# Fitting a helical minibinder to KdsD

How can a small protein grip a surface where greasy side chains lie among charged and polar ones? Arabinose 5-phosphate isomerase KdsD from Betaproteobacteria poses this problem at a mostly helical site, where methionine, valine and isoleucine mingle with glutamate, glutamine and arginine.

Target, possibly one domain of the enzyme: MSTVKHCLDRKPKTIVSVPPHDKVVKALELMRDKRVRSILVLEDEKLVGIVSQGDCAIKVLLPGANAAETSIESVMTRKLITVKLEDTLESCMATMVKLHIRHLPVIDAGTVIGVVSIGDIVKEILSLQGNQIDFLETFIKGHEGN

Starting binder, 76 residues: DDSSSSLSDEDAAALMSRLQRAAERASSSGGSSEDLKDFYRALKEVVDQMSDDEFDRFGEPIAKFAEIFLKLLRSQ

Structure prediction before any mutation:
Amino acid sequence: MSTVKHCLDRKPKTIVSVPPHDKVVKALELMRDKRVRSILVLEDEKLVGIVSQGDCAIKVLLPGANAAETSIESVMTRKLITVKLEDTLESCMATMVKLHIRHLPVIDAGTVIGVVSIGDIVKEILSLQGNQIDFLETFIKGHEGN
Amino acid sequence: DDSSSSLSDEDAAALMSRLQRAAERASSSGGSSEDLKDFYRALKEVVDQMSDDEFDRFGEPIAKFAEIFLKLLRSQ
């Protein structure tokens, strides 16, 4: 059964992050430059939150606050669902569907080592089933009837 | 020509409709090998053509169809 480790091994190991005491303007610059809509907030390699474009719009722009003076920790989302390398992709997919989550940070020994998206998980699951589907069709047509 | 990297709403809806029909055929016919292969191909086409941004709208139903597909495949 395929695991989070199998999914991560196919991805670049670059993690885009900011520390919680940095200002929102830095998170926005990274979102622009890296073309991502959310960024992990790490303190000493520990995941303490996620800051998104939506957080910035609602919690900084809407009330007229200054992104250059607002700390990331004051606007970040702190309720996080994470997974481990040994978790199965099917369990991760079920969790993401149930909780309406599109990205899962991967934690190993207290450290963030990657992020998997719902697309990454579904793609990996389907790639593994392709060989089984081809075998099933060949086996049925080539073996079962004659 | 990068139409394959971004889908119109109509194209995305058509892909999801084809996926829905393939899932229904595979589920109702007892999961014949042809219907399972069609289901797999429909799932893979959707996943291959949708960007991460398009998964904001369709990722949850796609994951649900993937779960159905796995259940049918395991019953073989």

All structures and binding outcomes here are computed, not measured. Each round tests one binder mutation against the reference, the best design so far, which changes only when a variant beats it.

## The binder's third helix

Problem: In round 1, is Glu60→Pro expected to increase affinity for the target?

Solution: No; a decrease is expected. Glu60 rests on target Val97 and hydrogen-bonds to target His100, whereas the proline variant has no reliable pose. Proline lacks a backbone NH and may disturb the helix.

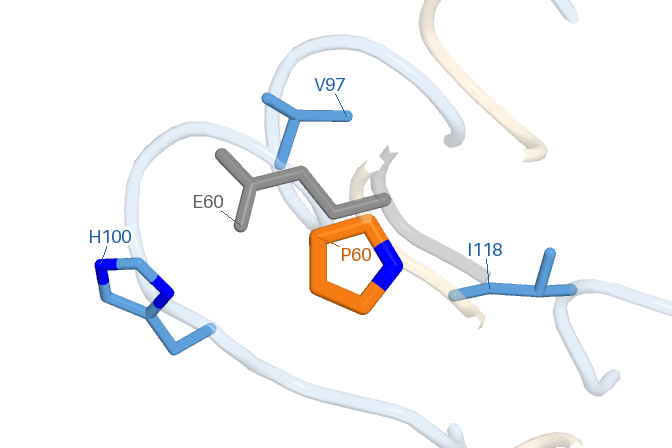
Glu60→Pro near target Val97, His100 and Ile118, with the old side chain gray, the new one orange and target residues blue. Here and below, any dashes link polar atoms that lie close in one sampled model; some don't hold up in repeat predictions, and the text doesn't count them.

Problem: In round 2, does the Glu67→Trp variant hold on more tightly in the model?

Solution: Seemingly not; its predicted grip loosens. Glu67 only grazes target Met93 and Ala94, while tryptophan lies against Glu90 and Met93. However, binder Ala66 loses target Met93, Lys37 loses target Ile133, and Tyr40 loses its hydrogen bond to the backbone of target Leu126. The bulky ring may displace its neighbors.

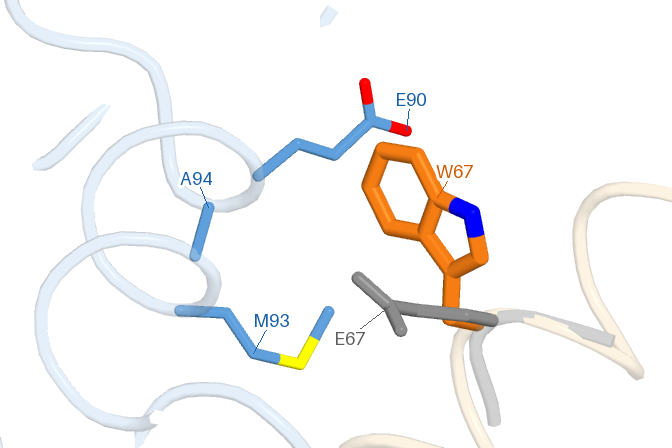
Glu67→Trp beside target Glu90, Met93 and Ala94.

Problem: In round 3, would Glu60→Asn strengthen the predicted grip?

Solution: No, modelled binding stays roughly where it was. Asparagine leans on target His100 but gives up the hydrogen bond and the Val97 contact, which suggests that glutamate is replaceable here.

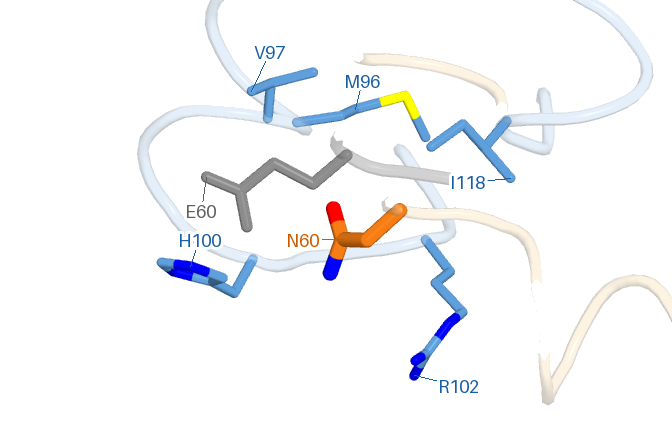
Glu60→Asn near target Val97, His100 and Arg102.

Problem: For round 4, rate Glu60→Val for predicted binding: helps, hurts, or neutral?

Solution: It helps, according to the prediction, and this variant becomes the reference. Valine keeps the contact with target Val97 and replaces the His100 hydrogen bond with packing. A compact nonpolar group probably costs less to bury than glutamate or asparagine, without constraining the backbone as proline does.

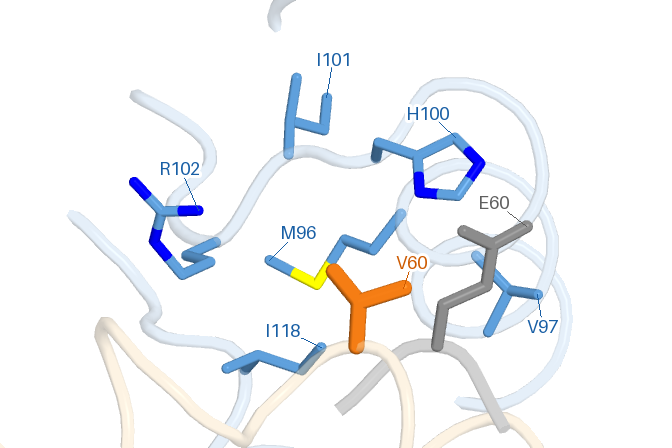
Glu60→Val among target Met96, Val97, His100 and Ile118.

Problem: In round 5, is Leu73→Thr expected to raise affinity?

Solution: No; it is expected to fall. Leucine covers target Gln129 and Gln132, but the shorter threonine only brushes Gln129. Binder Tyr40 also loses its backbone hydrogen bond to the target. Reach appears to matter, since even glutamines offer methylene groups to pack against.

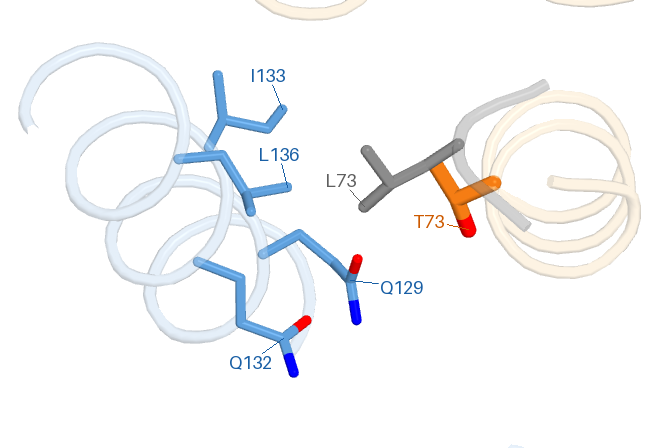
Leu73→Thr near target Gln129, Gln132, Ile133 and Leu136.

## The binder's N-terminal loop

Problem: In round 6, does the Ser5→Val variant cling more tightly in the model?

Solution: Seemingly not; its predicted grip stays similar. Neither side chain makes lasting contact with the target, so the added nonpolar surface has no apparent partner.

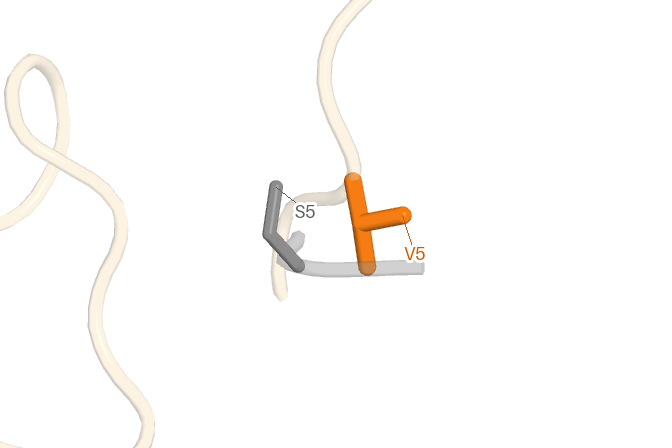
Ser5→Val, with the old binder laid onto the new pose and no target residue close enough to draw.

## Along the second and third helices

Problem: In round 7, would Phe69→Asp, in the third helix, strengthen modelled binding?

Solution: No, it greatly weakens the predicted grip. Phenylalanine lies against target Gln129 and Ile133, while the aspartate variant cannot be placed with confidence. A likely cause is the cost of putting a charge in a packed, partly nonpolar setting.

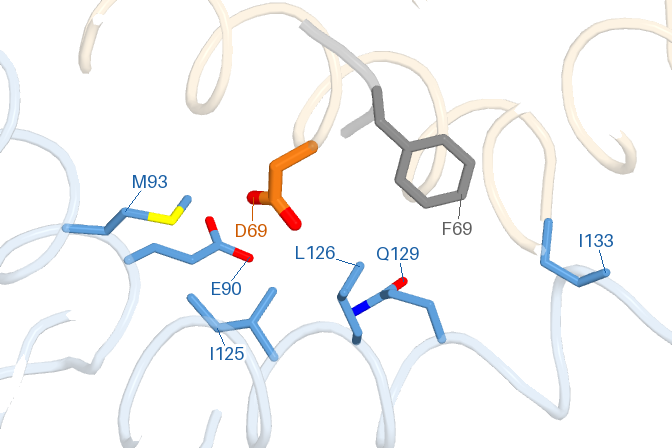
Phe69→Asp, with the variant laid onto the earlier design's pose, near target Ile125, Gln129 and Ile133.

Problem: For round 8, how does Glu34→Tyr, in the second helix, rate for predicted binding?

Solution: It hurts badly in the prediction. Glu34 has no persistent target contact in this reference, yet the tyrosine variant yields no trustworthy pose. The contacts do not explain the loss.

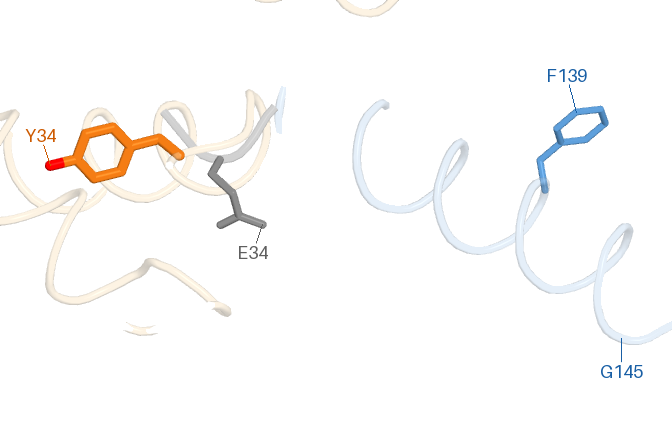
Glu34→Tyr with target Phe139 and Gly145.

Problem: In round 9, is Ala66→Leu, in the third helix, expected to increase affinity?

Solution: Yes, an increase is expected, and the reference now carries both Val60 and Leu66. Alanine touches only target Met93, while leucine also reaches Val122 and Ile125, apparently filling spare room among nonpolar side chains. The gain comes even though binder Tyr40 loses its hydrogen bond to the target Leu126 backbone.

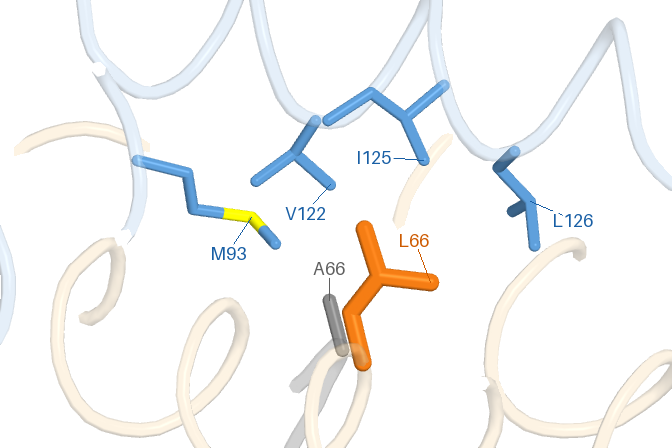
Ala66→Leu among target Met93, Val122, Ile125 and Leu126.

## Charged positions at the interface

Problem: In round 10, does Asp53→Ala, in the third helix, tighten the modelled hold?

Solution: Seemingly not; the predicted hold is much the same. Asp53 forms a salt bridge with target Arg37, and alanine keeps no stable contact. Water may compete well enough for these charges that pairing them adds little.

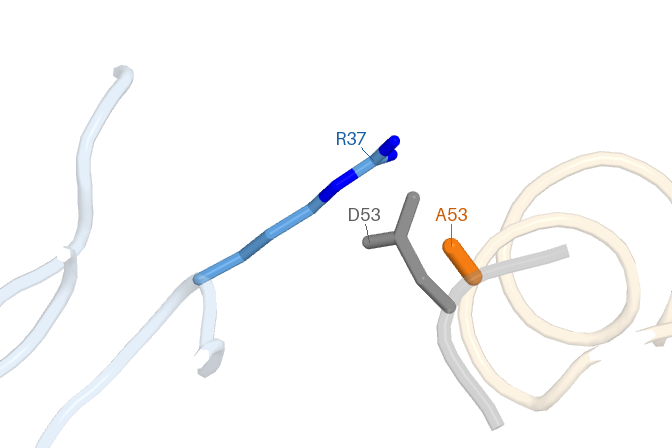
Asp53→Ala near target Arg37.

Problem: In round 11, would Glu34→Arg strengthen the computed grip?

Solution: No, predicted binding hardly moves. In the current reference, Glu34 sits near the like charge of target Glu137. Arginine removes that pairing but finds no regular partner, so the repulsion is probably minor.

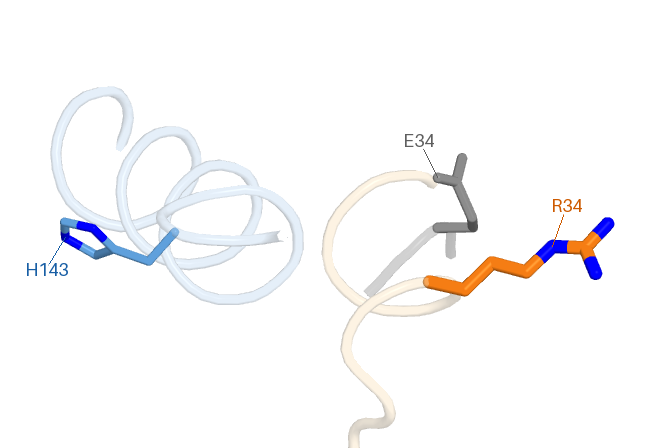
Glu34→Arg with target His143.

Problem: For round 12, rate the predicted effect of Lys37→Phe, in the second helix.

Solution: It is predicted to be neutral. Lysine packs against target Glu137 and forms a salt bridge with it, whereas phenylalanine spreads over Ile133, Glu137 and Ile140. Binder Ser33 gains target Phe139, but Tyr40 loses target Gln129 and Gly130, and Phe69 loses Gln129. These gains and losses plausibly cancel.

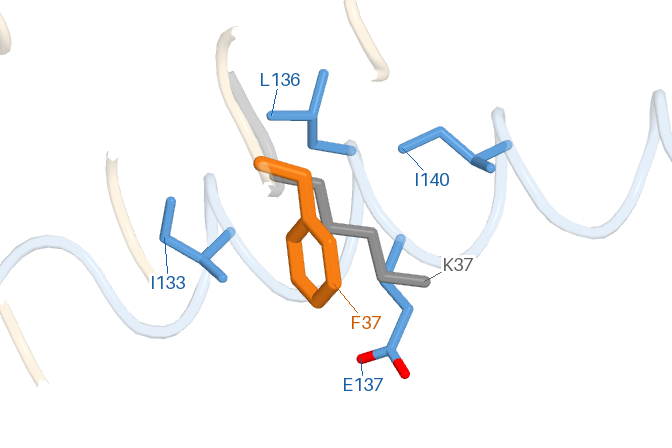
Lys37→Phe beside target Ile133, Leu136, Glu137 and Ile140.

## The nonpolar face of the third helix

Problem: In round 13, is Leu70→Tyr expected to improve affinity?

Solution: No; a large decrease is expected. Leucine fits against target Glu90, Ile125 and Gln129, and tyrosine retains only Glu90. Binder Arg74 loses its salt bridge to Glu90, and Tyr40 comes away from target Ile133. The rigid ring seems a poor shape for this space.

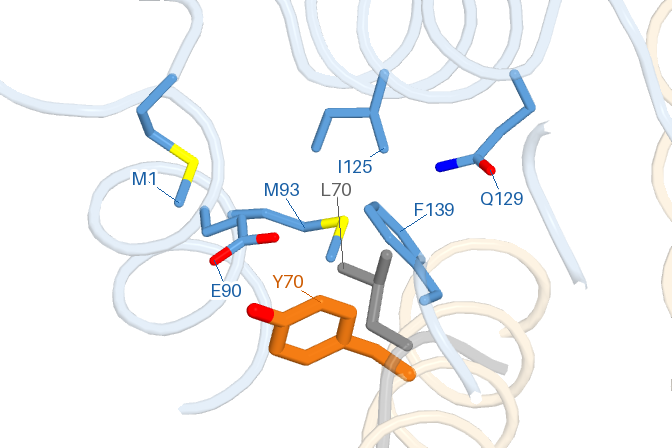
Leu70→Tyr near target Glu90, Met93, Ile125 and Gln129.

Problem: In round 14, does the Leu70→Ala variant hold on more firmly in the model?

Solution: Seemingly not; its predicted grip loosens, though less than with tyrosine. Of leucine's three partners, alanine just skims target Gln129. Binder Leu66 gains target Leu126, but the Arg74 salt bridge disappears again and Tyr40 loses Gln129. Together, the two variants suggest a space sized for leucine.

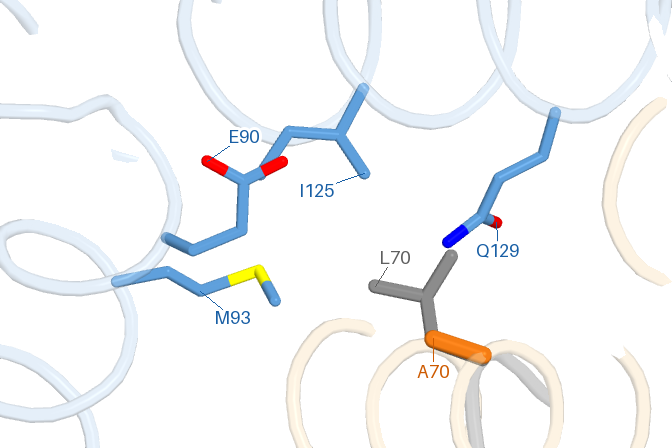
Leu70→Ala near target Glu90, Met93, Ile125 and Gln129.

Problem: In round 15, would Phe55→Met strengthen the modelled grip?

Solution: No, predicted binding stays about level. Phenylalanine covers target Gly119, Val122 and Lys123, while methionine keeps only Gly119. A flexible nonpolar chain apparently suffices, although the contacts do not show why the loss costs so little.

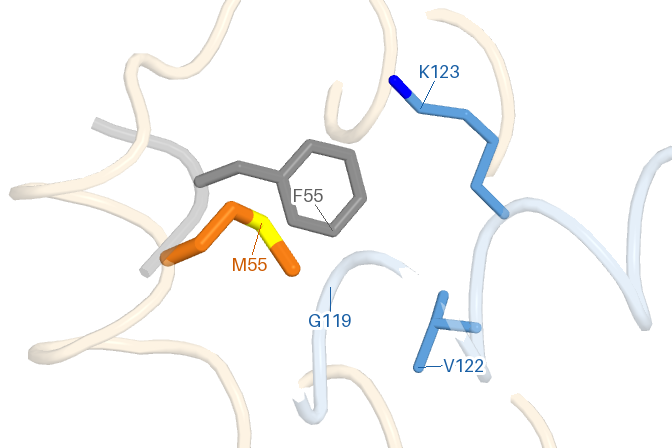
Phe55→Met beside target Gly119, Val122 and Lys123.

Problem: For round 16, rate Phe69→Ile for predicted binding.

Solution: It is neutral in the prediction. Isoleucine gives up the ring's contacts with target Gln129 and Ile133. Meanwhile, binder Tyr40 regains its backbone hydrogen bond, Val47 meets target Val122, and Leu66 meets target Leu126, perhaps compensating. Set beside the aspartate variant, this suggests that nonpolar character matters more here than the ring itself.

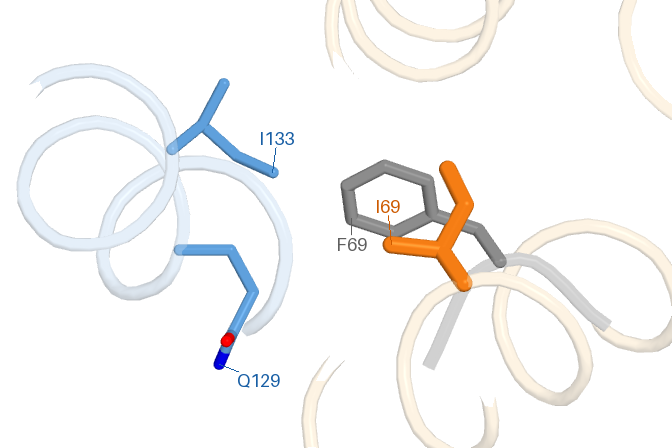
Phe69→Ile near target Gln129 and Ile133.

## The whole complex

The best design carries Glu60→Val and Ala66→Leu. It is predicted to bind far better than the starting binder, and its interface is modelled with confidence.

Final binder: DDSSSSLSDEDAAALMSRLQRAAERASSSGGSSEDLKDFYRALKEVVDQMSDDEFDRFGVPIAKFLEIFLKLLRSQ

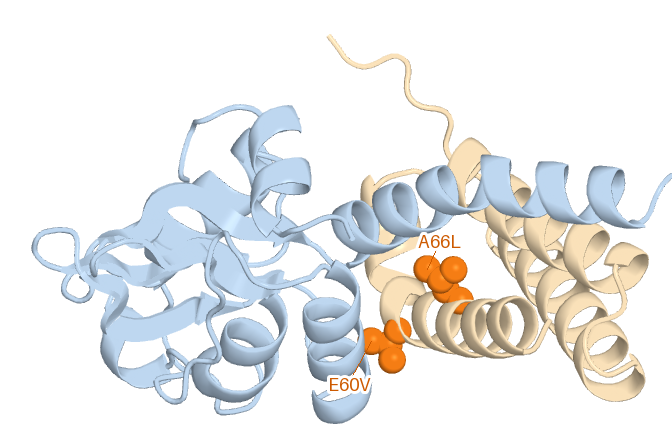
The final complex, with the target pale blue, the binder pale orange and the side chains changed from the start as orange spheres.

## What this target wants

The predictions favor well-fitted nonpolar side chains along the binder's third helix. Position 60 does best with valine against target His100, and position 66 with leucine reaching Met93, Val122 and Ile125. Leucine is also preferred at 70, against Glu90, Ile125 and Gln129, and at 73, against Gln132. There is more freedom at 55, which accepts phenylalanine or methionine, and at 69, which accepts phenylalanine or isoleucine.

On the second helix, Tyr40, Leu43 and Val47 gather around target Leu126, though none is tested by mutation. The salt bridges from binder Asp53 and Lys37 each appear dispensable. The one from Arg74 vanishes in both weaker variants at position 70, but its own contribution is never isolated.

The predictions argue against proline at 60, aspartate at 69, shorter side chains at 70 and 73, and the bulky aromatics tried at 34, 67 and 70. They favor added nonpolar surface where it fits the target with little disturbance to the surrounding packing.